A helical minibinder against bacterial chorismate mutase

The starting design was an 84-residue minibinder that laid its first and third helices against a largely helical surface of a bacterial chorismate mutase. All structures and binding outcomes described here were predicted by computer rather than measured.

Target sequence: MGGVMLRGIRGATTAEQNTAREIILATRELLELLVRENEIDPEDIASVIFTATPDLNAEFPALAAREMGWKHVPLLCAVEMSVPGRPGKCIRVLLHVNTGKSQKELKHVYLKGAACLREDLLPE

Starting design: GHNTPAEAAFKAEVDKIWDKMYDLQRKMFAAVAAGDKAEFEKLDEEIEPLREKLKKLLEEHGEDLDELNRFFKPIDDLYEENFN

Here is the predicted structure of the unmutated complex.
């Protein structure tokens, strides 16, 4: 059994509309999959960083984590860079977790209109 | 698929109630940040009829209440932490 180490896990999705509800629903879906696919206990999460493209400003994506009961997990929201040609209405997540999984075992999650961002993983 | 007119009307009504509830929640968070228990409790009285209306609407349409219940978690946590 490998030792527990701090690891990063990436995810991204899109929201259908710039409303608080749609931002929260999209973010919760993403977070739930990140947790399930990587077998994460929220107690082991060191921090989560959220970004949203400027066209999503109706609510903080981090509120989704609060709704999931992550009351002690440090959360930060920031504006995502608005690069021409990249997906709009996009929410990205960088989750840091203490885990026994290796970097190759971790499963990054890309949903909906953000699926194209999976190419940020270096292919072999 | 495509929504029927009845399904579209249901979705529109649900969306309107959610918009109002999120607006009130934002004000409730502000009341907590200001230490204003009286304002928080006033807003809690305002949101309760919307909660009941949404619950009834969801139940009549056969929808579960998981999202609705999760919505109140951060409100309840902040109240407990700051006013109890």
């Amino acid at each position: 059994m490998g030792g527990v180490m701090l690891r990063g896990i990436r995810g991204a999705t899109t929201a259908e509309q710039n409303t608080a509800r749609e931002i929260i629903l999209a973010t919760r879906e993403l977070l739930e999959l990140l947790v399930r696919e990587n077998e994460i206990d929220p107690e082991d999460i060191a921090s989560v960083i959220f970004t949203a493209t400027p066209d999503l400003n109706a609510e903080f994506p981090a509120l989704a984590a609060r709704e999931m009961g992550w009351k002690h997990v440090p959360l930060l929201c920031a504006v995502e860079m608005s690069v021409p040609g990249r997906p709009g209405k996009c929410i990205r997540v960088l989750l840091h977790v203490n885990t026994g999984k290796s970097q190759k075992e971790l499963k990054h999650v890309y949903l909906k209109g953000a699926a194209c961002l999976r190419e940020d993983l270096l292919p072999e | 698929g495509h929504n029927t007119p009845a399904e579209a009307a249901f979705k529109a009504e649900v969306d309107k109630i959610w918009d109002k509830m999120y607006d009130l929640q934002r004000k409730m968070f502000a009341a907590v940040a200001a230490g204003d228990k009286a304002e928080f409790e006033k807003l809690d009285e305002e949101i309760e009829p919307l909660r009941e209306k949404l619950k009834k609407l969801l139940e009549e349409h056969g929808e579960d209440l998981d999202e609705l219940n999760r919505f109140f978690k951060p409100i309840d946590d902040l109240y407990e932490e700051n006013f109890n």

On the binder's first helix, Asp15 formed a salt bridge with target Arg21, and Trp18 rested against the same arginine. Binder Tyr22 lay across target Ala20, Arg21 and Ile24 and hydrogen-bonded to target Glu67, while binder Phe29 met target Leu63. On the third helix, the binder's own Glu67 paired with target Arg21 and touched target Leu25. Binder Arg70 leaned on target Arg28, and binder Pro74 sat against target Leu63, Arg66 and Glu67. Each round mutated the best design so far.

Round 1 changed Arg70 to Gln, and the predicted change in binding was negligible. The arginine had held a positive charge close to target Arg28, whereas glutamine kept the packing and accepted a hydrogen bond. Relieving that repulsion was apparently not enough, and the starting design was retained.

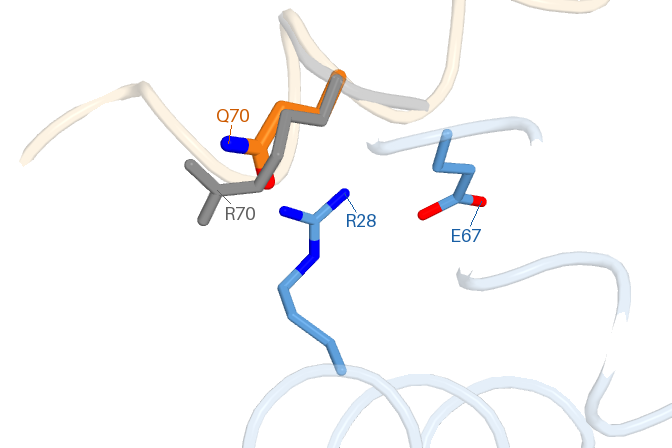
Binder Arg70 to Gln beside target Arg28 and Glu67, with the old side chain in gray, the new one in orange and target residues in blue. Throughout, dashed lines are the polar contacts of just the one model drawn; the text counts only contacts that most of the models share.

Following Lys73 to Gln and Asp77 to Ala in round 2, the modelled complex showed impaired binding. Binder Lys73 had only brushed target Arg66, Glu67 and Gly69, and binder Asp77 had grazed target Lys71. Neither replacement held a steady contact. Binder Tyr22 also lost its hydrogen bond, and binder Pro74 its contact with target Arg66, so the cost of this discarded pair may have been indirect.

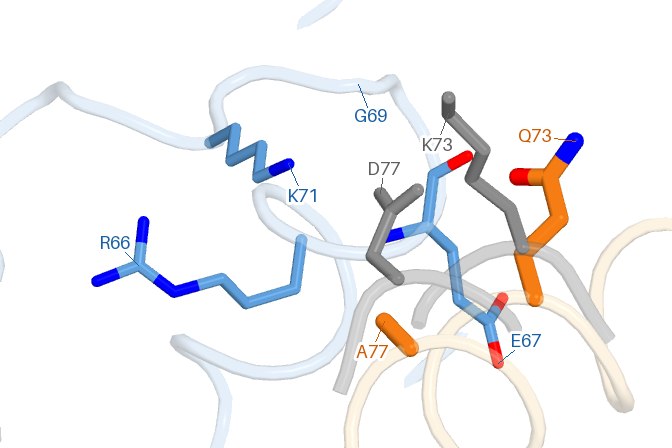
Binder Lys73 to Gln and Asp77 to Ala, with target Arg66, Glu67, Gly69 and Lys71.

The Tyr22 to Asp variant of round 3 was predicted to bind far more weakly, and it could not be placed reliably on the target. A short carboxylate probably could not cover target Ala20, Arg21 and Ile24 as the ring had, and it would be a poor partner for the acidic target Glu67.

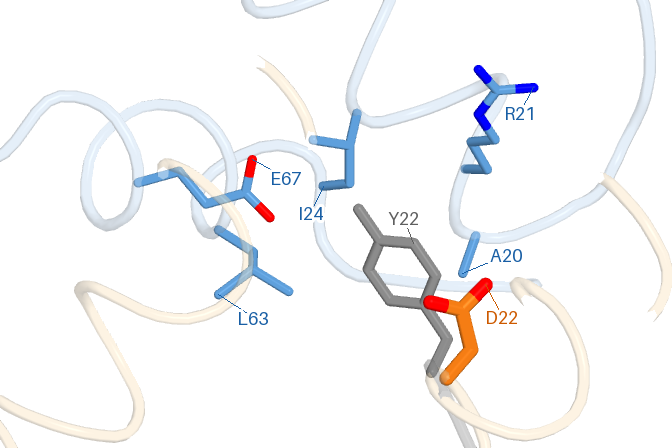
Binder Tyr22 to Asp, overlaid on the earlier pose, with target Ala20, Arg21, Ile24, Leu63 and Glu67.

With its own Glu67 changed to Lys in round 4, the binder was expected to bind much less strongly. No dependable arrangement of the complex emerged. The glutamate had touched target Leu25 and paired with target Arg21, and reversing its charge presumably turned that attraction into repulsion.

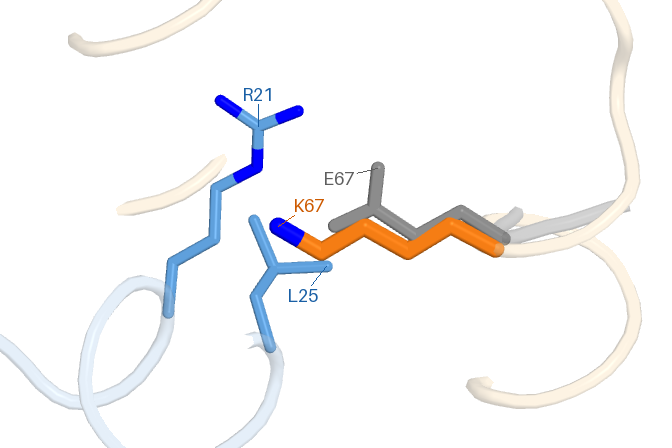
Binder Glu67 to Lys, overlaid on the earlier pose, with target Arg21 and Leu25.

In round 5, modelling placed Asp19 to Pro about level with the best design so far, and it was not kept. A faint contact with target Thr19 disappeared, as did the hydrogen bond from binder Tyr22 to target Glu67. Proline often disturbs a helix, and the contacts did not explain why it was tolerated here.

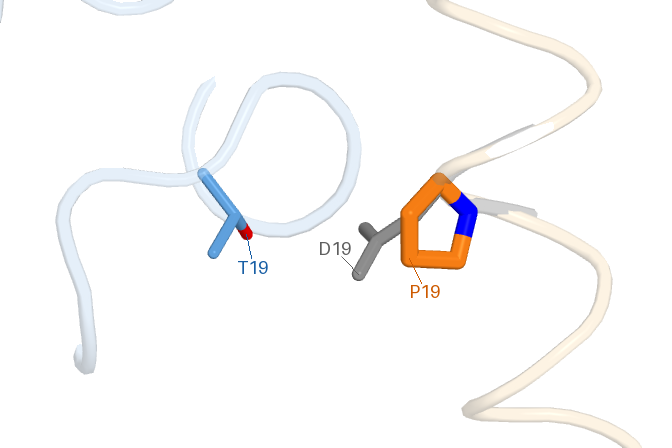
Binder Asp19 to Pro, with target Thr19.

Round 6 combined Trp18 to Asp with Glu67 to Gln, and the computed result was a large decrease in binding, with the binder's position left uncertain. Both original residues had engaged target Arg21, one by packing and one by charge. Removing both plausibly undid that attachment, although their shares could not be separated.

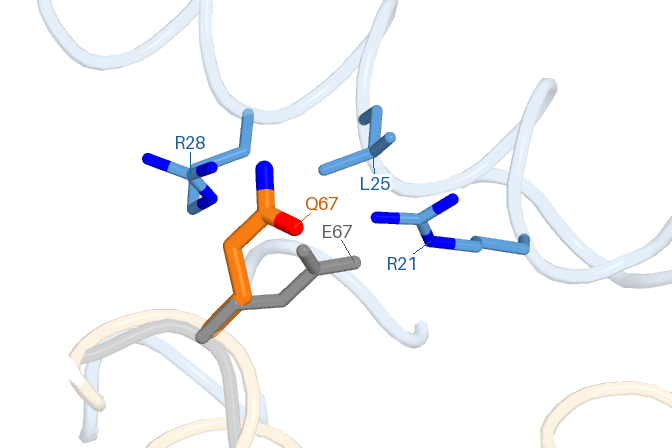
Binder Glu67 to Gln, overlaid on the earlier pose, with target Arg21, Leu25 and Arg28.

After Tyr22 to Gln and Glu67 to Val in round 7, predicted binding was severely impaired, and no trustworthy pose was found. Glutamine lacked the ring that had covered target Ala20, Arg21 and Ile24, and valine could not form a salt bridge with target Arg21. Either loss might have sufficed. The starting design remained the best so far.

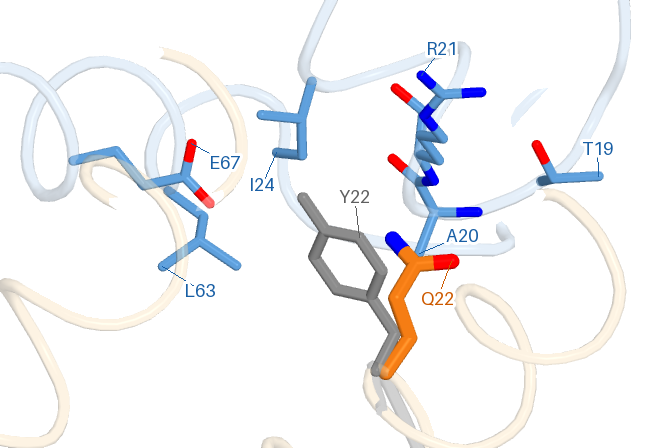
Binder Tyr22 to Gln, overlaid on the earlier pose, with target Thr19, Ala20, Arg21, Ile24, Leu63 and Glu67.

The Asp19 to Asn variant of round 8 was predicted to bind much as before and was set aside. Like proline, asparagine gave up the glancing contact with target Thr19, which suggested that this contact mattered little.

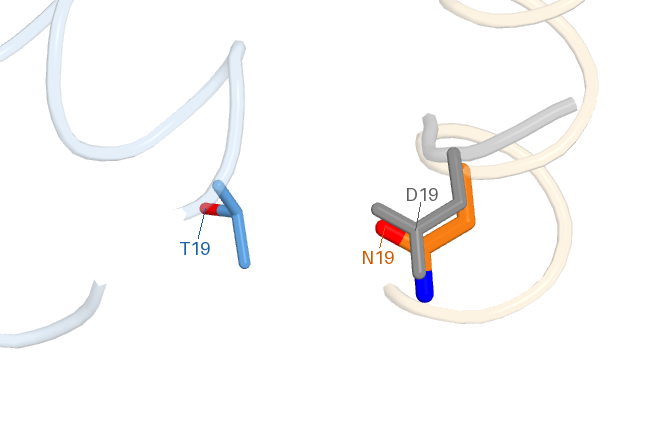
Binder Asp19 to Asn, with target Thr19.

Given Phe29 to Arg and Arg70 to Tyr in round 9, the binder was expected to bind more strongly. Position 29 exchanged packing against target Leu63 for a salt bridge with target Glu59. Binder Tyr70 still lay against target Arg28, now without a like charge, and it also reached target Glu67 and Met68 and hydrogen-bonded to target Glu32. Binder Arg26 gained a hydrogen bond to the backbone of target Ala58. Better charge matching and broader packing could both have helped, but neither mutation was tested alone. Both were carried forward.

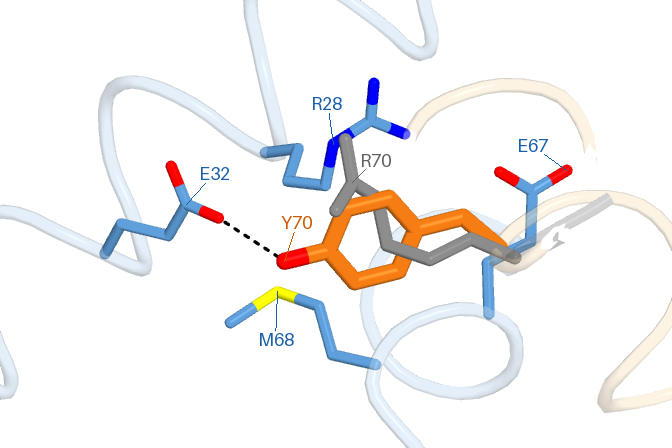
Binder Arg70 to Tyr, with target Arg28, Glu32, Glu67 and Met68.

In round 10, the prediction put Arg26 to Trp far below the best design so far. The arginine had bonded to the backbone of target Ala58 and formed a salt bridge with target Glu59. Tryptophan hydrogen-bonded to that glutamate and lay against it and target Phe60, but binder Arg29 lost its salt bridge as well. Binder Tyr22 and Lys73 slipped off target Arg21 and Glu67, respectively. A new salt bridge from binder Lys11 to target Glu22 evidently did not compensate.

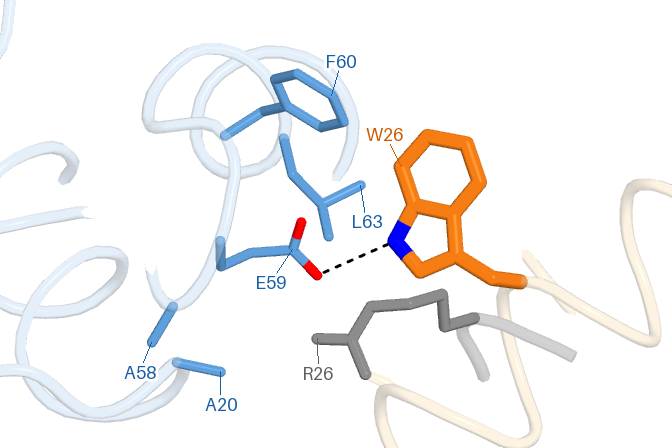
Binder Arg26 to Trp, with target Ala20, Ala58, Glu59, Phe60 and Leu63.

Round 11 changed Arg26 to Asn, and the computed effect was a steep fall in binding. Asparagine made no lasting contact, and binder Arg29 left target Glu59 and lay near the positively charged target Arg66. Binder Tyr70 and Lys73 lost their packing against target Met68 and Glu67, respectively. Both replacements at position 26 thus abolished the two salt bridges to target Glu59, a likely common cause, and the arginine stayed.

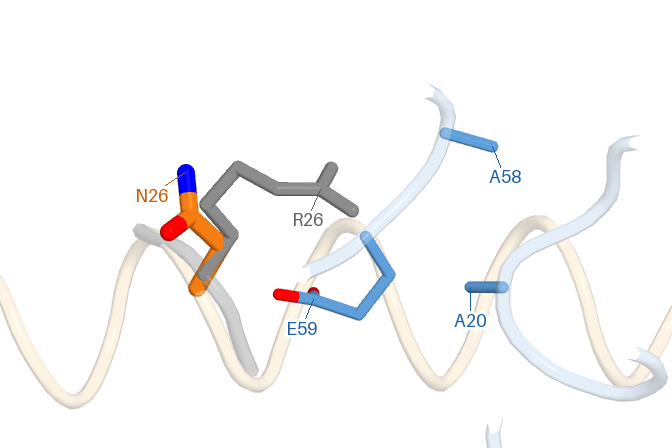
Binder Arg26 to Asn, with target Ala20, Ala58 and Glu59.

Following Tyr70 to Pro in round 12, the complex showed greatly weakened predicted binding and no reliable geometry. Proline could hardly span target Arg28, Glu67 and Met68, and it had no hydroxyl for target Glu32. It may also have distorted the third helix.

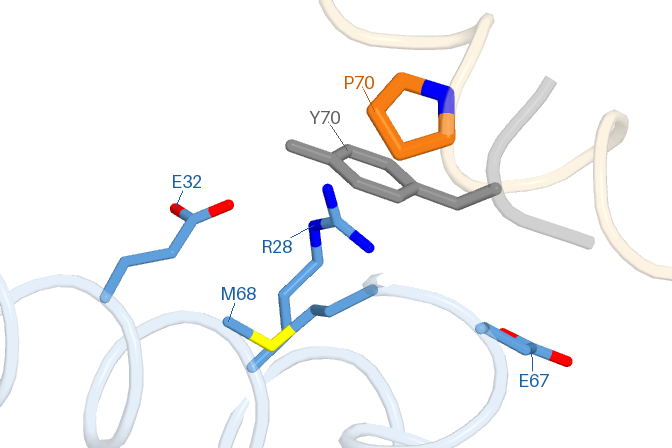
Binder Tyr70 to Pro, overlaid on the earlier pose, with target Arg28, Glu32, Glu67 and Met68.

The Trp18 to Met variant of round 13 was modelled as binding about equally well and was not adopted. Methionine rested on target Arg21 as tryptophan had, suggesting that a sizeable nonpolar side chain sufficed. Binder Arg26 lost its hydrogen bond to target Ala58 at no evident cost.

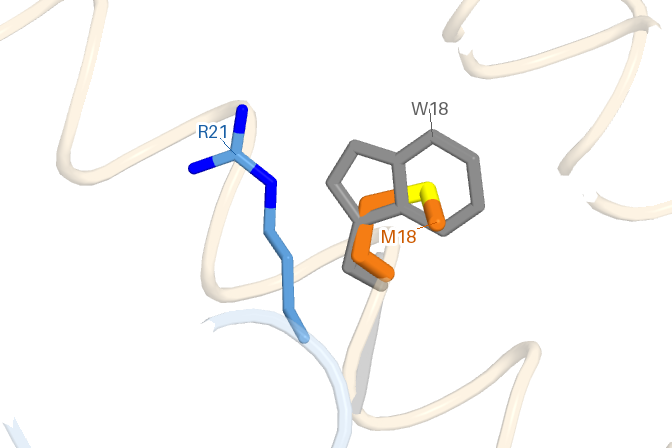
Binder Trp18 to Met, with target Arg21.

With Pro74 changed to Tyr in round 14, the binder was expected to hold the target more tightly. Tyrosine met the same target residues, Leu63, Arg66 and Glu67, but the surrounding contacts shifted. Binder Tyr22 now packed against target Glu67, binder Gln25 hydrogen-bonded to it, and binder Glu81 reached target Lys71. Binder Tyr70 and Lys73 released target Glu67, and binder Arg26 lost its bond to target Ala58. The larger ring, or a more regular helix without proline, may have seated the binder better. The mutation was carried forward.

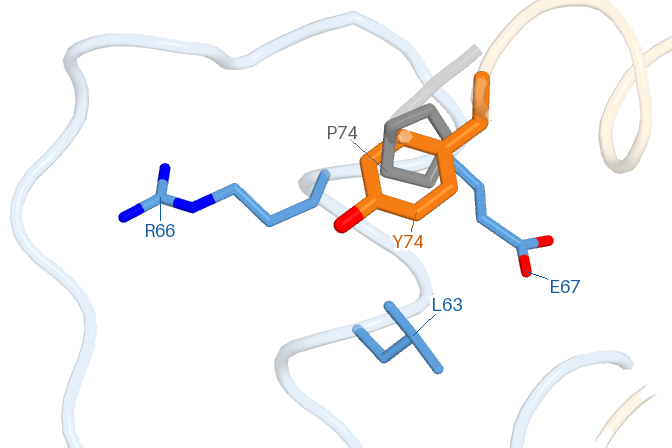
Binder Pro74 to Tyr, with target Leu63, Arg66 and Glu67.

In round 15, modelling ranked Tyr22 to Phe below the best design so far. The ring still covered target Ala20, Arg21 and Ile24, but without the hydroxyl it no longer engaged target Glu67. Binder Gln25 also lost its hydrogen bond to that glutamate, and binder Arg29 a contact with target Leu63, although binder Arg26 regained target Ala58. Since the tyrosine's hydrogen bond had vanished harmlessly in round 5, the penalty probably reflected these losses together.

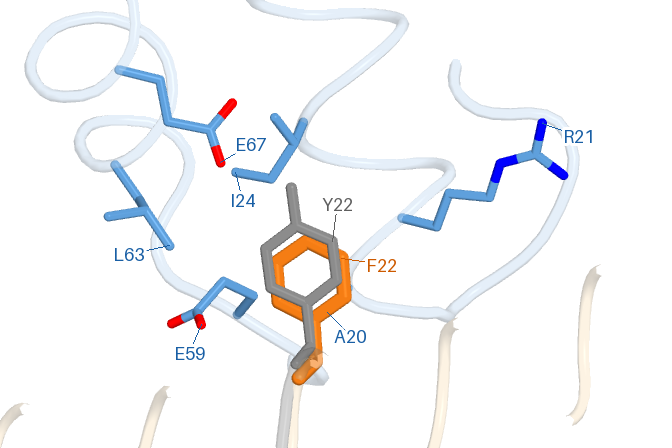
Binder Tyr22 to Phe, with target Ala20, Arg21, Ile24, Glu59, Leu63 and Glu67.

Round 16 changed Leu24 to Ile, with essentially no predicted effect on binding. Neither side chain engaged the target steadily, and although binder Tyr22 lost its packing against target Glu67, this seemed to matter little. Leucine was retained.

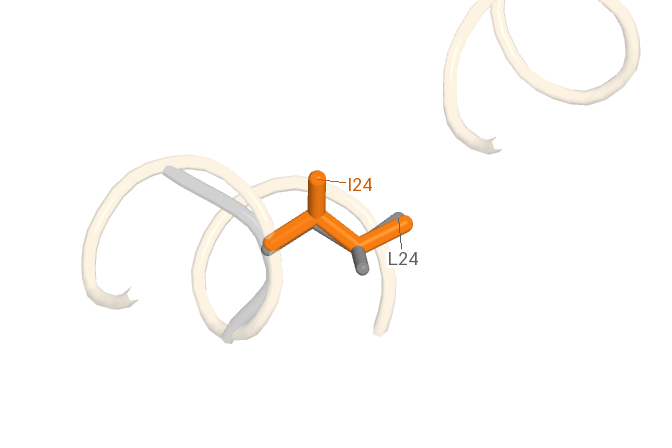
Binder Leu24 to Ile, with no target residue near enough to be drawn.

After Glu52 to Ala in round 17, computed binding was about unchanged, and the mutation was dropped. This position on the second helix made no stable target contact with either residue, which probably explained the indifference.

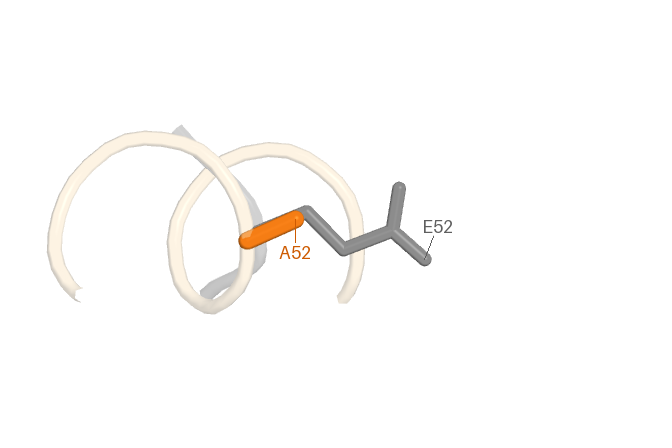
Binder Glu52 to Ala, with no target residue near enough to be drawn.

The Asp66 to Glu variant of round 18 was predicted to bind about as strongly as its parent and was not kept. Aspartate had made no steady contact, while the longer glutamate approached the like charge of target Glu32, apparently with little penalty.

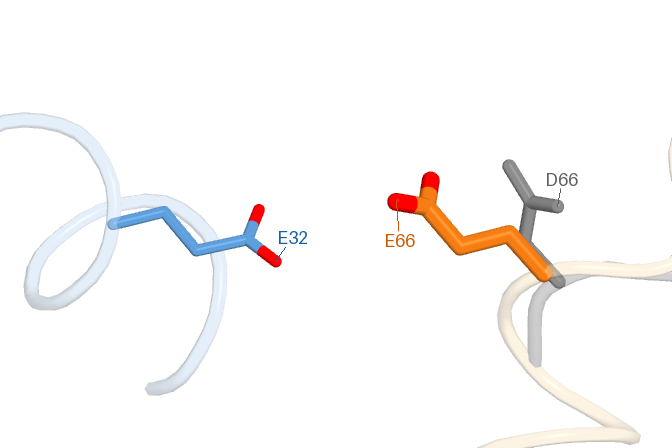
Binder Asp66 to Glu, with target Glu32.

The best design overall was that of round 14, carrying Phe29 to Arg, Arg70 to Tyr and Pro74 to Tyr. It was predicted to bind far better than the starting design, with a confidently modelled interface.

Final design: GHNTPAEAAFKAEVDKIWDKMYDLQRKMRAAVAAGDKAEFEKLDEEIEPLREKLKKLLEEHGEDLDELNYFFKYIDDLYEENFN

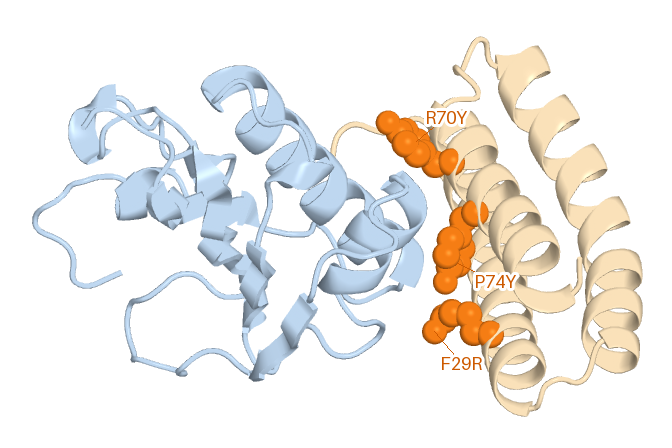
The final complex, with the target in pale blue, the binder in pale orange and the side chains that differ from the start as orange spheres.

The predictions favored a binder that met this target's charged side chains with opposite charges and laid rings across the surface between them. Target Arg21 was best served by acidic residues at binder positions 15 and 67, although only 67 was tested, and by a bulky nonpolar residue at 18, either Trp or Met. Target Glu59 favored arginine at binder position 26, joined by another at 29. Tyrosine was preferred at binder position 22, bridging target Ala20, Arg21, Ile24 and Glu67; at 70, against target Arg28, Glu32 and Met68; and at 74, against target Leu63, Arg66 and Glu67. The gains at 29 and 70 were seen only together. Binder Gln25 and Glu81 added a hydrogen bond to target Glu67 and a salt bridge with target Lys71, respectively.

The predictions disfavored removing the binder's ring or hydroxyl at 22, reversing the charge at 67, replacing the arginine at 26 with a neutral residue, putting proline at 70, and neutralizing 73 and 77 together. The substitutions tried at binder positions 19, 24, 52 and 66, at or beyond the edge of the interface, made little predicted difference.